Interviewer: The target is the HicB-like antitoxin of toxin-antitoxin system domain-containing protein from Enterococcus: MNSKEFVFAMRISRLAENDYFIDYPFDGMTISGSAETLTEAVELAKSSLEFTLFDIYEAKESFPEMDEGALSELEKKKEANQYITLVATNLTAILKRFSEEPVKRMVSIKKYQDFYLNNNNISISKYVQEKIDQDIQKV

The starting design is a 63-residue minibinder: GKPGGIHVYVFLPEQGKEPLKLKKEVNKKLTKEDYEEIMEITKSKTKEEAEKKFEELIKKIEQ

Predicted starting complex, target first:
Amino acid sequence: MNSKEFVFAMRISRLAENDYFIDYPFDGMTISGSAETLTEAVELAKSSLEFTLFDIYEAKESFPEMDEGALSELEKKKEANQYITLVATNLTAILKRFSEEPVKRMVSIKKYQDFYLNNNNISISKYVQEKIDQDIQKV
Amino acid sequence: GKPGGIHVYVFLPEQGKEPLKLKKEVNKKLTKEDYEEIMEITKSKTKEEAEKKFEELIKKIEQ
Repeated sequence: MNSKEFVFAMRISRLAENDYFIDYPFDGMTISGSAETLTEAVELAKSSLEFTLFDIYEAKESFPEMDEGALSELEKKKEANQYITLVATNLTAILKRFSEEPVKRMVSIKKYQDFYLNNNNISISKYVQEKIDQDIQKV
Repeated sequence: GKPGGIHVYVFLPEQGKEPLKLKKEVNKKLTKEDYEEIMEITKSKTKEEAEKKFEELIKKIEQ
């Protein structure tokens, strides 16, 4: 199963030589930020979108969808100092970026399971992490 | 559906590479004036300034 994929347009506005403003220019999310360089603005557009999608996921809210009609209209009337960038990401990448720190939990397994793991030199931590990652991709 | 949330990202010198994140859910469409205020918030130089301006904006919006 593939992870849930996202594509959203973000707007970057050059206000001055070292002054870039980024925003999400449609309904459904309100994302804004500033950066000093174009490189930072592009990076912020991606990271701010991913942070916002992560917040929506944590809140168990429905994800917005990209309105391609609204994007088409924006492209026709955008100003010369504005750049529209498409940002592609997915839920697995978002979760890994914002929840990577390991957490320890006590678990119980049966003796025959422990014997199998030990005899085959299998790390229970690695096995569990890989299995959970596989299940997350089904979302 | 659900109301759009406001997410404002502010780079502050003392916070390194990760921006200060300000967020709030609101049930109201933002005006052009609100977006101009949001732009000003993103250019704040301190955490205190950004948070104060953001709270004032949210209070005005939720009136």

Where does it sit?

Designer: The binder's first strand pairs with a target strand at T30 and S32. Its first two strands reach the target helix bearing F51 and D55, while its first helix meets target L15, D19 and F21. Every structure and outcome here is computed, with no confirmation by experiment.

Interviewer: Should I expect the binder mutations G5→N and Y35→V together to boost binding?

Designer: No, expect a decline. Binder G5, in a loop, makes a backbone hydrogen bond with target T30, which Y35 grazes from the first helix. The variant has no reliable pose, and neither mutation can be blamed individually.

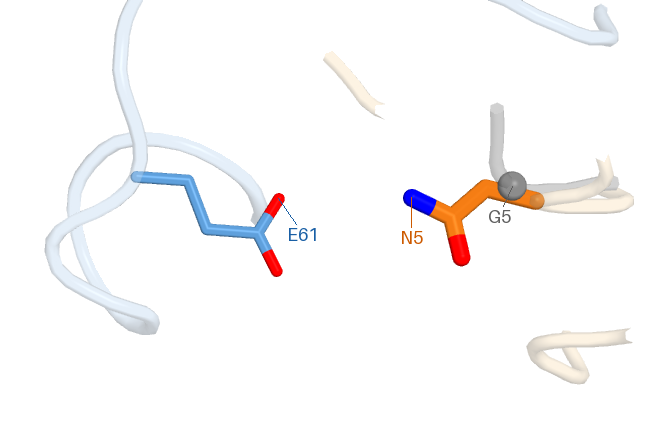
G5→N beside target E61, with the old side chain gray, the new one orange and target residues blue. Dashes in these pictures mark polar contacts in a single prediction; a bond that most other predictions lack is treated as absent in the text.

Interviewer: How should K21→M rank against the running best?

Designer: Below it in predicted binding. This second-strand lysine rests against target F51. Methionine usually suits an aromatic neighbor, but its placement is uncertain, and the contacts don't explain the loss.

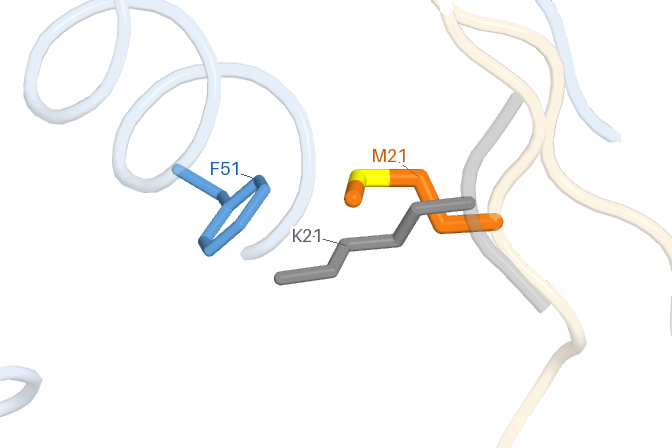
K21→M beside target F51.

Interviewer: Would L30→E mature affinity?

Designer: No, it sharply erodes predicted affinity. The loop leucine lies against target T30, and with glutamate no dependable pose emerges. Putting a charge where a hydrophobic side chain packs may be costly.

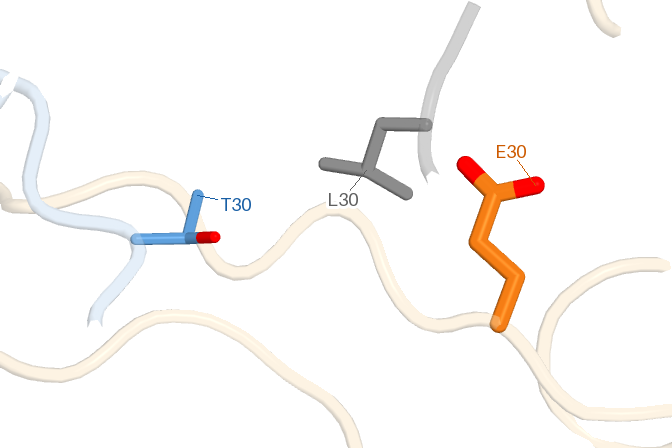
L30→E overlaid on the earlier pose, with target T30.

Interviewer: Is binding preserved with T42→L?

Designer: No, it's predicted to fall. From the first helix, binder T42 fits against target S32, G33 and S34, hydrogen bonding to S34. Leucine is larger and lacks the hydroxyl, which may matter, though its contacts are unresolved.

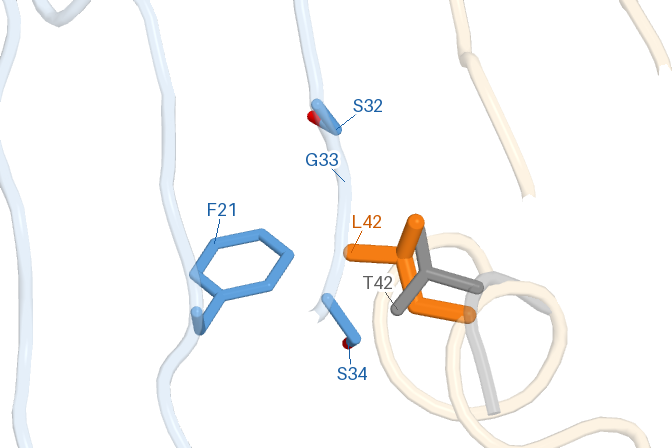
T42→L overlaid on the earlier pose, with target F21, S32, G33 and S34.

Interviewer: Should I expect a boost from H7→Y?

Designer: No, expect a steep decline. First-strand H7 pairs its backbone with target T30 and S32, touches T52 and hydrogen bonds to D55. The variant can't be placed reliably; perhaps tyrosine is too long for that arrangement.

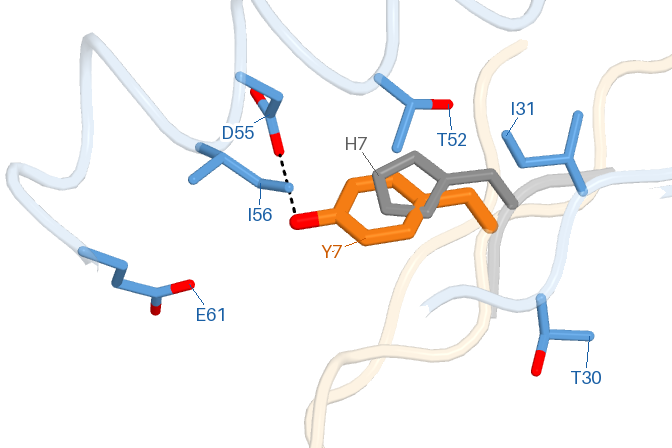
H7→Y among target T30, T52, D55 and E61.

Interviewer: Where does E25→F rank?

Designer: Below the running best, by prediction. Second-strand E25 sits near target E61, so removing its charge could ease repulsion. That contact doesn't account for the decline, and the new pose is uncertain.

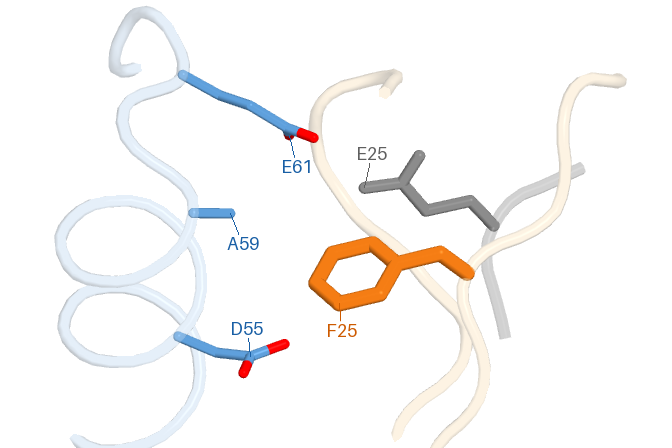
E25→F near target D55, A59 and E61.

Interviewer: Would Y9→D with T42→Y be affinity-maturing?

Designer: No, modelled affinity erodes badly, with no trustworthy pose. First-strand Y9 nestles among target I31, L44, S48 and F51, largely hydrophobic company for an aspartate. Tyrosine at binder position 42 could also crowd the target strand. Either or both may be responsible.

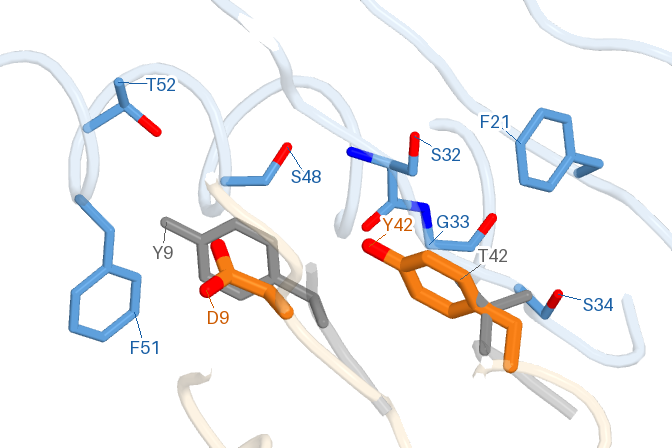
Y9→D and T42→Y overlaid on the earlier pose, with target S32, S34, S48 and F51.

Interviewer: Is binding preserved with K21→R plus K43→G?

Designer: No, it's predicted to drop greatly. Binder K21 contacts target F51, and binder K43 forms a salt bridge with target D19. Glycine cannot make that bridge and may loosen the first helix, but the pose is unclear and the two effects can't be separated. The starting design remains the running best.

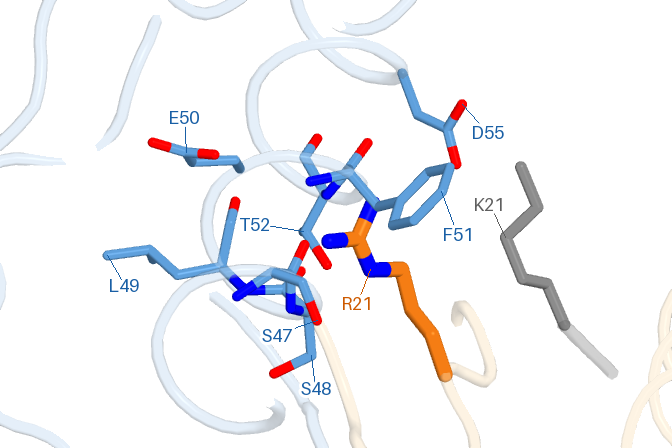
K21→R overlaid on the earlier pose, with target E50, F51 and D55.

Interviewer: Should I expect P13→A to boost binding?

Designer: Yes, a large boost is predicted, making this the running best. The loop proline has no consistent target contact, and alanine only brushes target S34, but the pose shifts. Binder Y9 gains a backbone bond to target T30, packing with T52 and a hydrogen bond to D55. Binder H7 lets go of target S32 and T52, and binder I6 leaves target T30. Removing proline's constraint may let the strands align differently.

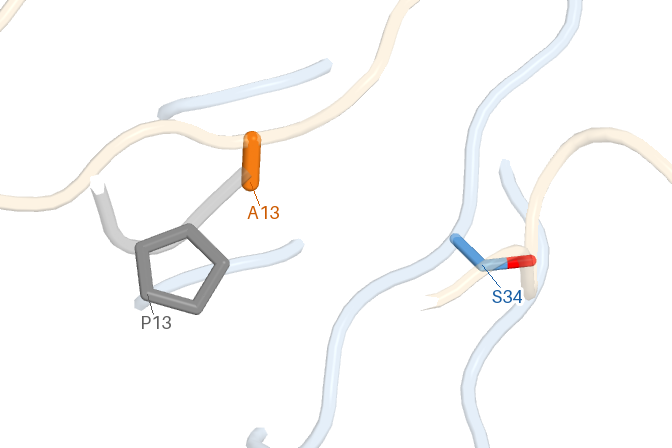
P13→A near target S34, with the old binder overlaid on the new pose.

Interviewer: How does K21→M rank on this background?

Designer: Above the running best in predicted binding, so it's kept. Here the lysine lies against target F51 and D55, forming a salt bridge with D55. Methionine gives up the bridge but retains both packing contacts, and binder K23 settles against target D55. Since the same mutation hurts the starting design, its benefit probably depends on the shifted pose.

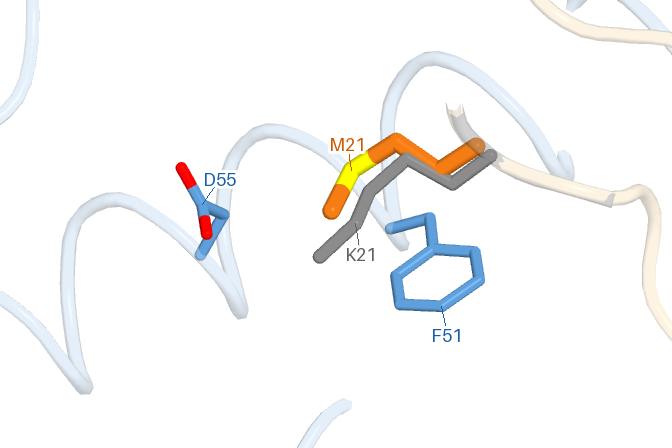
K21→M beside target F51 and D55.

Interviewer: Would I38→L mature affinity?

Designer: No, predicted affinity stays about flat, so it isn't kept. Either side chain merely skims target T30 and S32 from the first helix. Elsewhere, binder K29 gains a salt bridge with target D27 while binder L30 loses target T30, possibly an even trade.

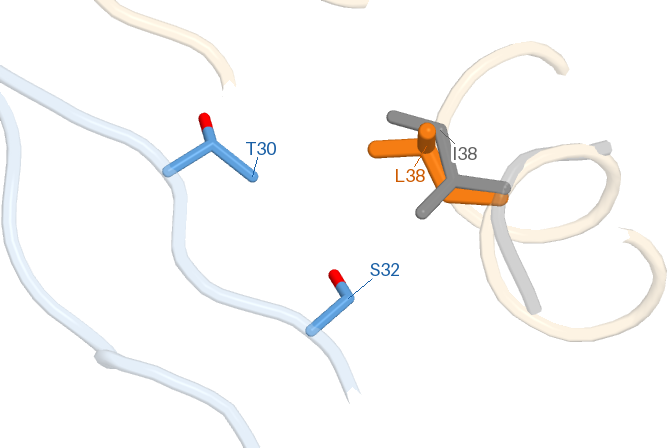
I38→L beside target T30 and S32.

Interviewer: Is binding preserved with V26→S?

Designer: No, expect a severe reduction. Second-strand V26 has no persistent target contact, and the variant's pose is uncertain, so contacts offer no explanation. Valine favors strands and may support the binder's own fold.

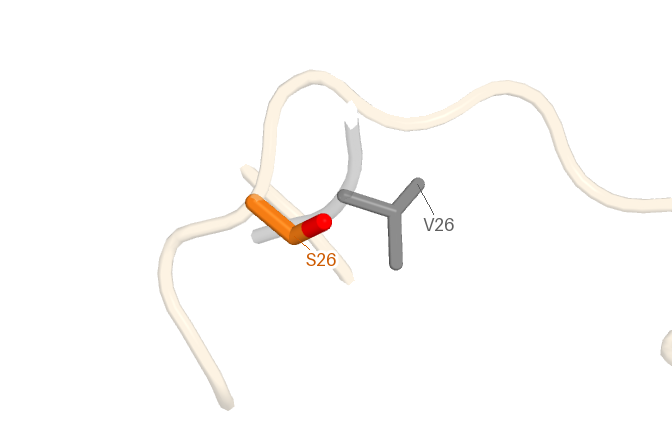
V26→S, with no target residue close enough to draw.

Interviewer: Should I expect a boost from H7→P with I38→L?

Designer: Yes, a boost is predicted, and both carry forward. Binder P7 loses histidine's hydrogen bond to target E61, keeps the backbone bond to T30 and adds packing against M29. Binder L38 now presses on target S32. Binder Y9, Y35 and K29 gain polar links to target S32, T30 and D27 respectively, while binder I6, K23 and L30 lose packing contacts. Because I38→L alone changes little, proline seems to supply the gain, by itself or together with leucine.

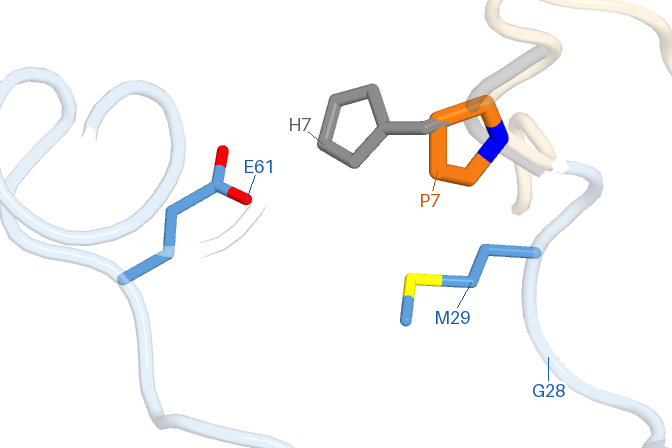
H7→P near target G28, M29 and E61.

Interviewer: How should P7→V with F11→K rank?

Designer: Far below the running best in predicted binding, without a credible pose. First-strand F11 sits against target I31, S48 and F51 and pairs with the S32 backbone. Lysine would bring charge into that mostly nonpolar patch, but valine could also disturb proline's fit against target M29.

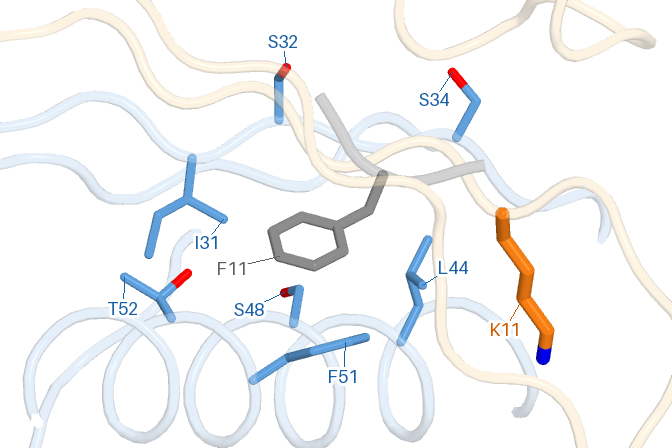
F11→K overlaid on the earlier pose, with target I31, S32, S48 and F51.

Interviewer: Would P19→I be affinity-maturing?

Designer: No, computed affinity erodes heavily. The loop proline touches target L44 and S47, whereas isoleucine reaches only S47. Neighboring binder E18 also loses its packing with target R97 and F98 and its salt bridge to R97. Proline may hold this loop in shape.

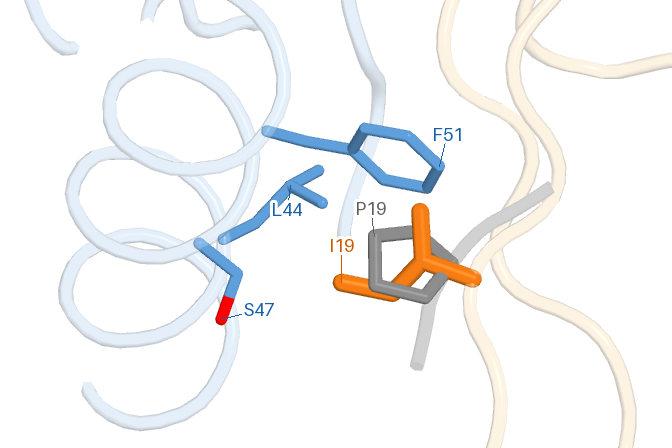
P19→I beside target L44, S47 and F51.

Interviewer: Is binding preserved with I6→V?

Designer: No, it's predicted to fall steeply, leaving no clear pose. First-strand I6 makes only glancing contact with target G28 and M29, which doesn't explain such a cost for removing one carbon.

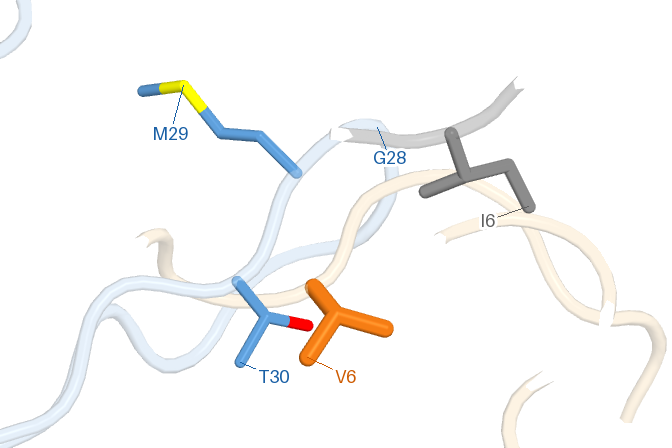
I6→V overlaid on the earlier pose, with target G28, M29 and T30.

Interviewer: Which design is best overall?

Designer: The one carrying H7→P, P13→A, K21→M and I38→L, predicted to bind far better than the start: GKPGGIPVYVFLAEQGKEPLMLKKEVNKKLTKEDYEELMEITKSKTKEEAEKKFEELIKKIEQ

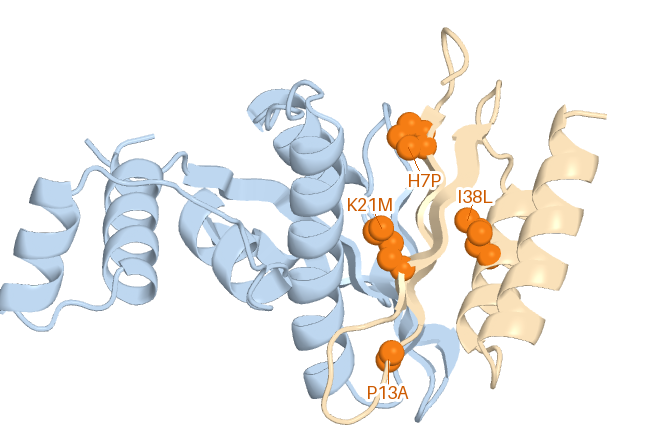
The final complex, with the target pale blue, the binder pale orange and side chains that differ from the start as orange spheres.

Interviewer: What does this target want from a binder?

Designer: The predictions favor a strand whose backbone pairs with target T30 and S32, with proline at binder position 7 against target M29, and aromatics at 9 and 11 covering target I31 and the adjacent helix. They favor alanine over proline at 13 and, in the resulting pose, methionine at 21 against target F51. On the binder helix, Y35 and M39 cover target F21, L38 meets target S32, and small, polar T42 bonds to target S34. Binder E18, K23, K29 and K43 complement the charges of target R97, D55, D27 and D19 respectively.

The predictions argue against bulk at binder position 42 and, less certainly, since those mutations come paired with others, charge at 9 or 11. They also favor keeping binder I6, P19 and V26, and L30 at least in the starting pose. A residue with little target contact is not necessarily free to change.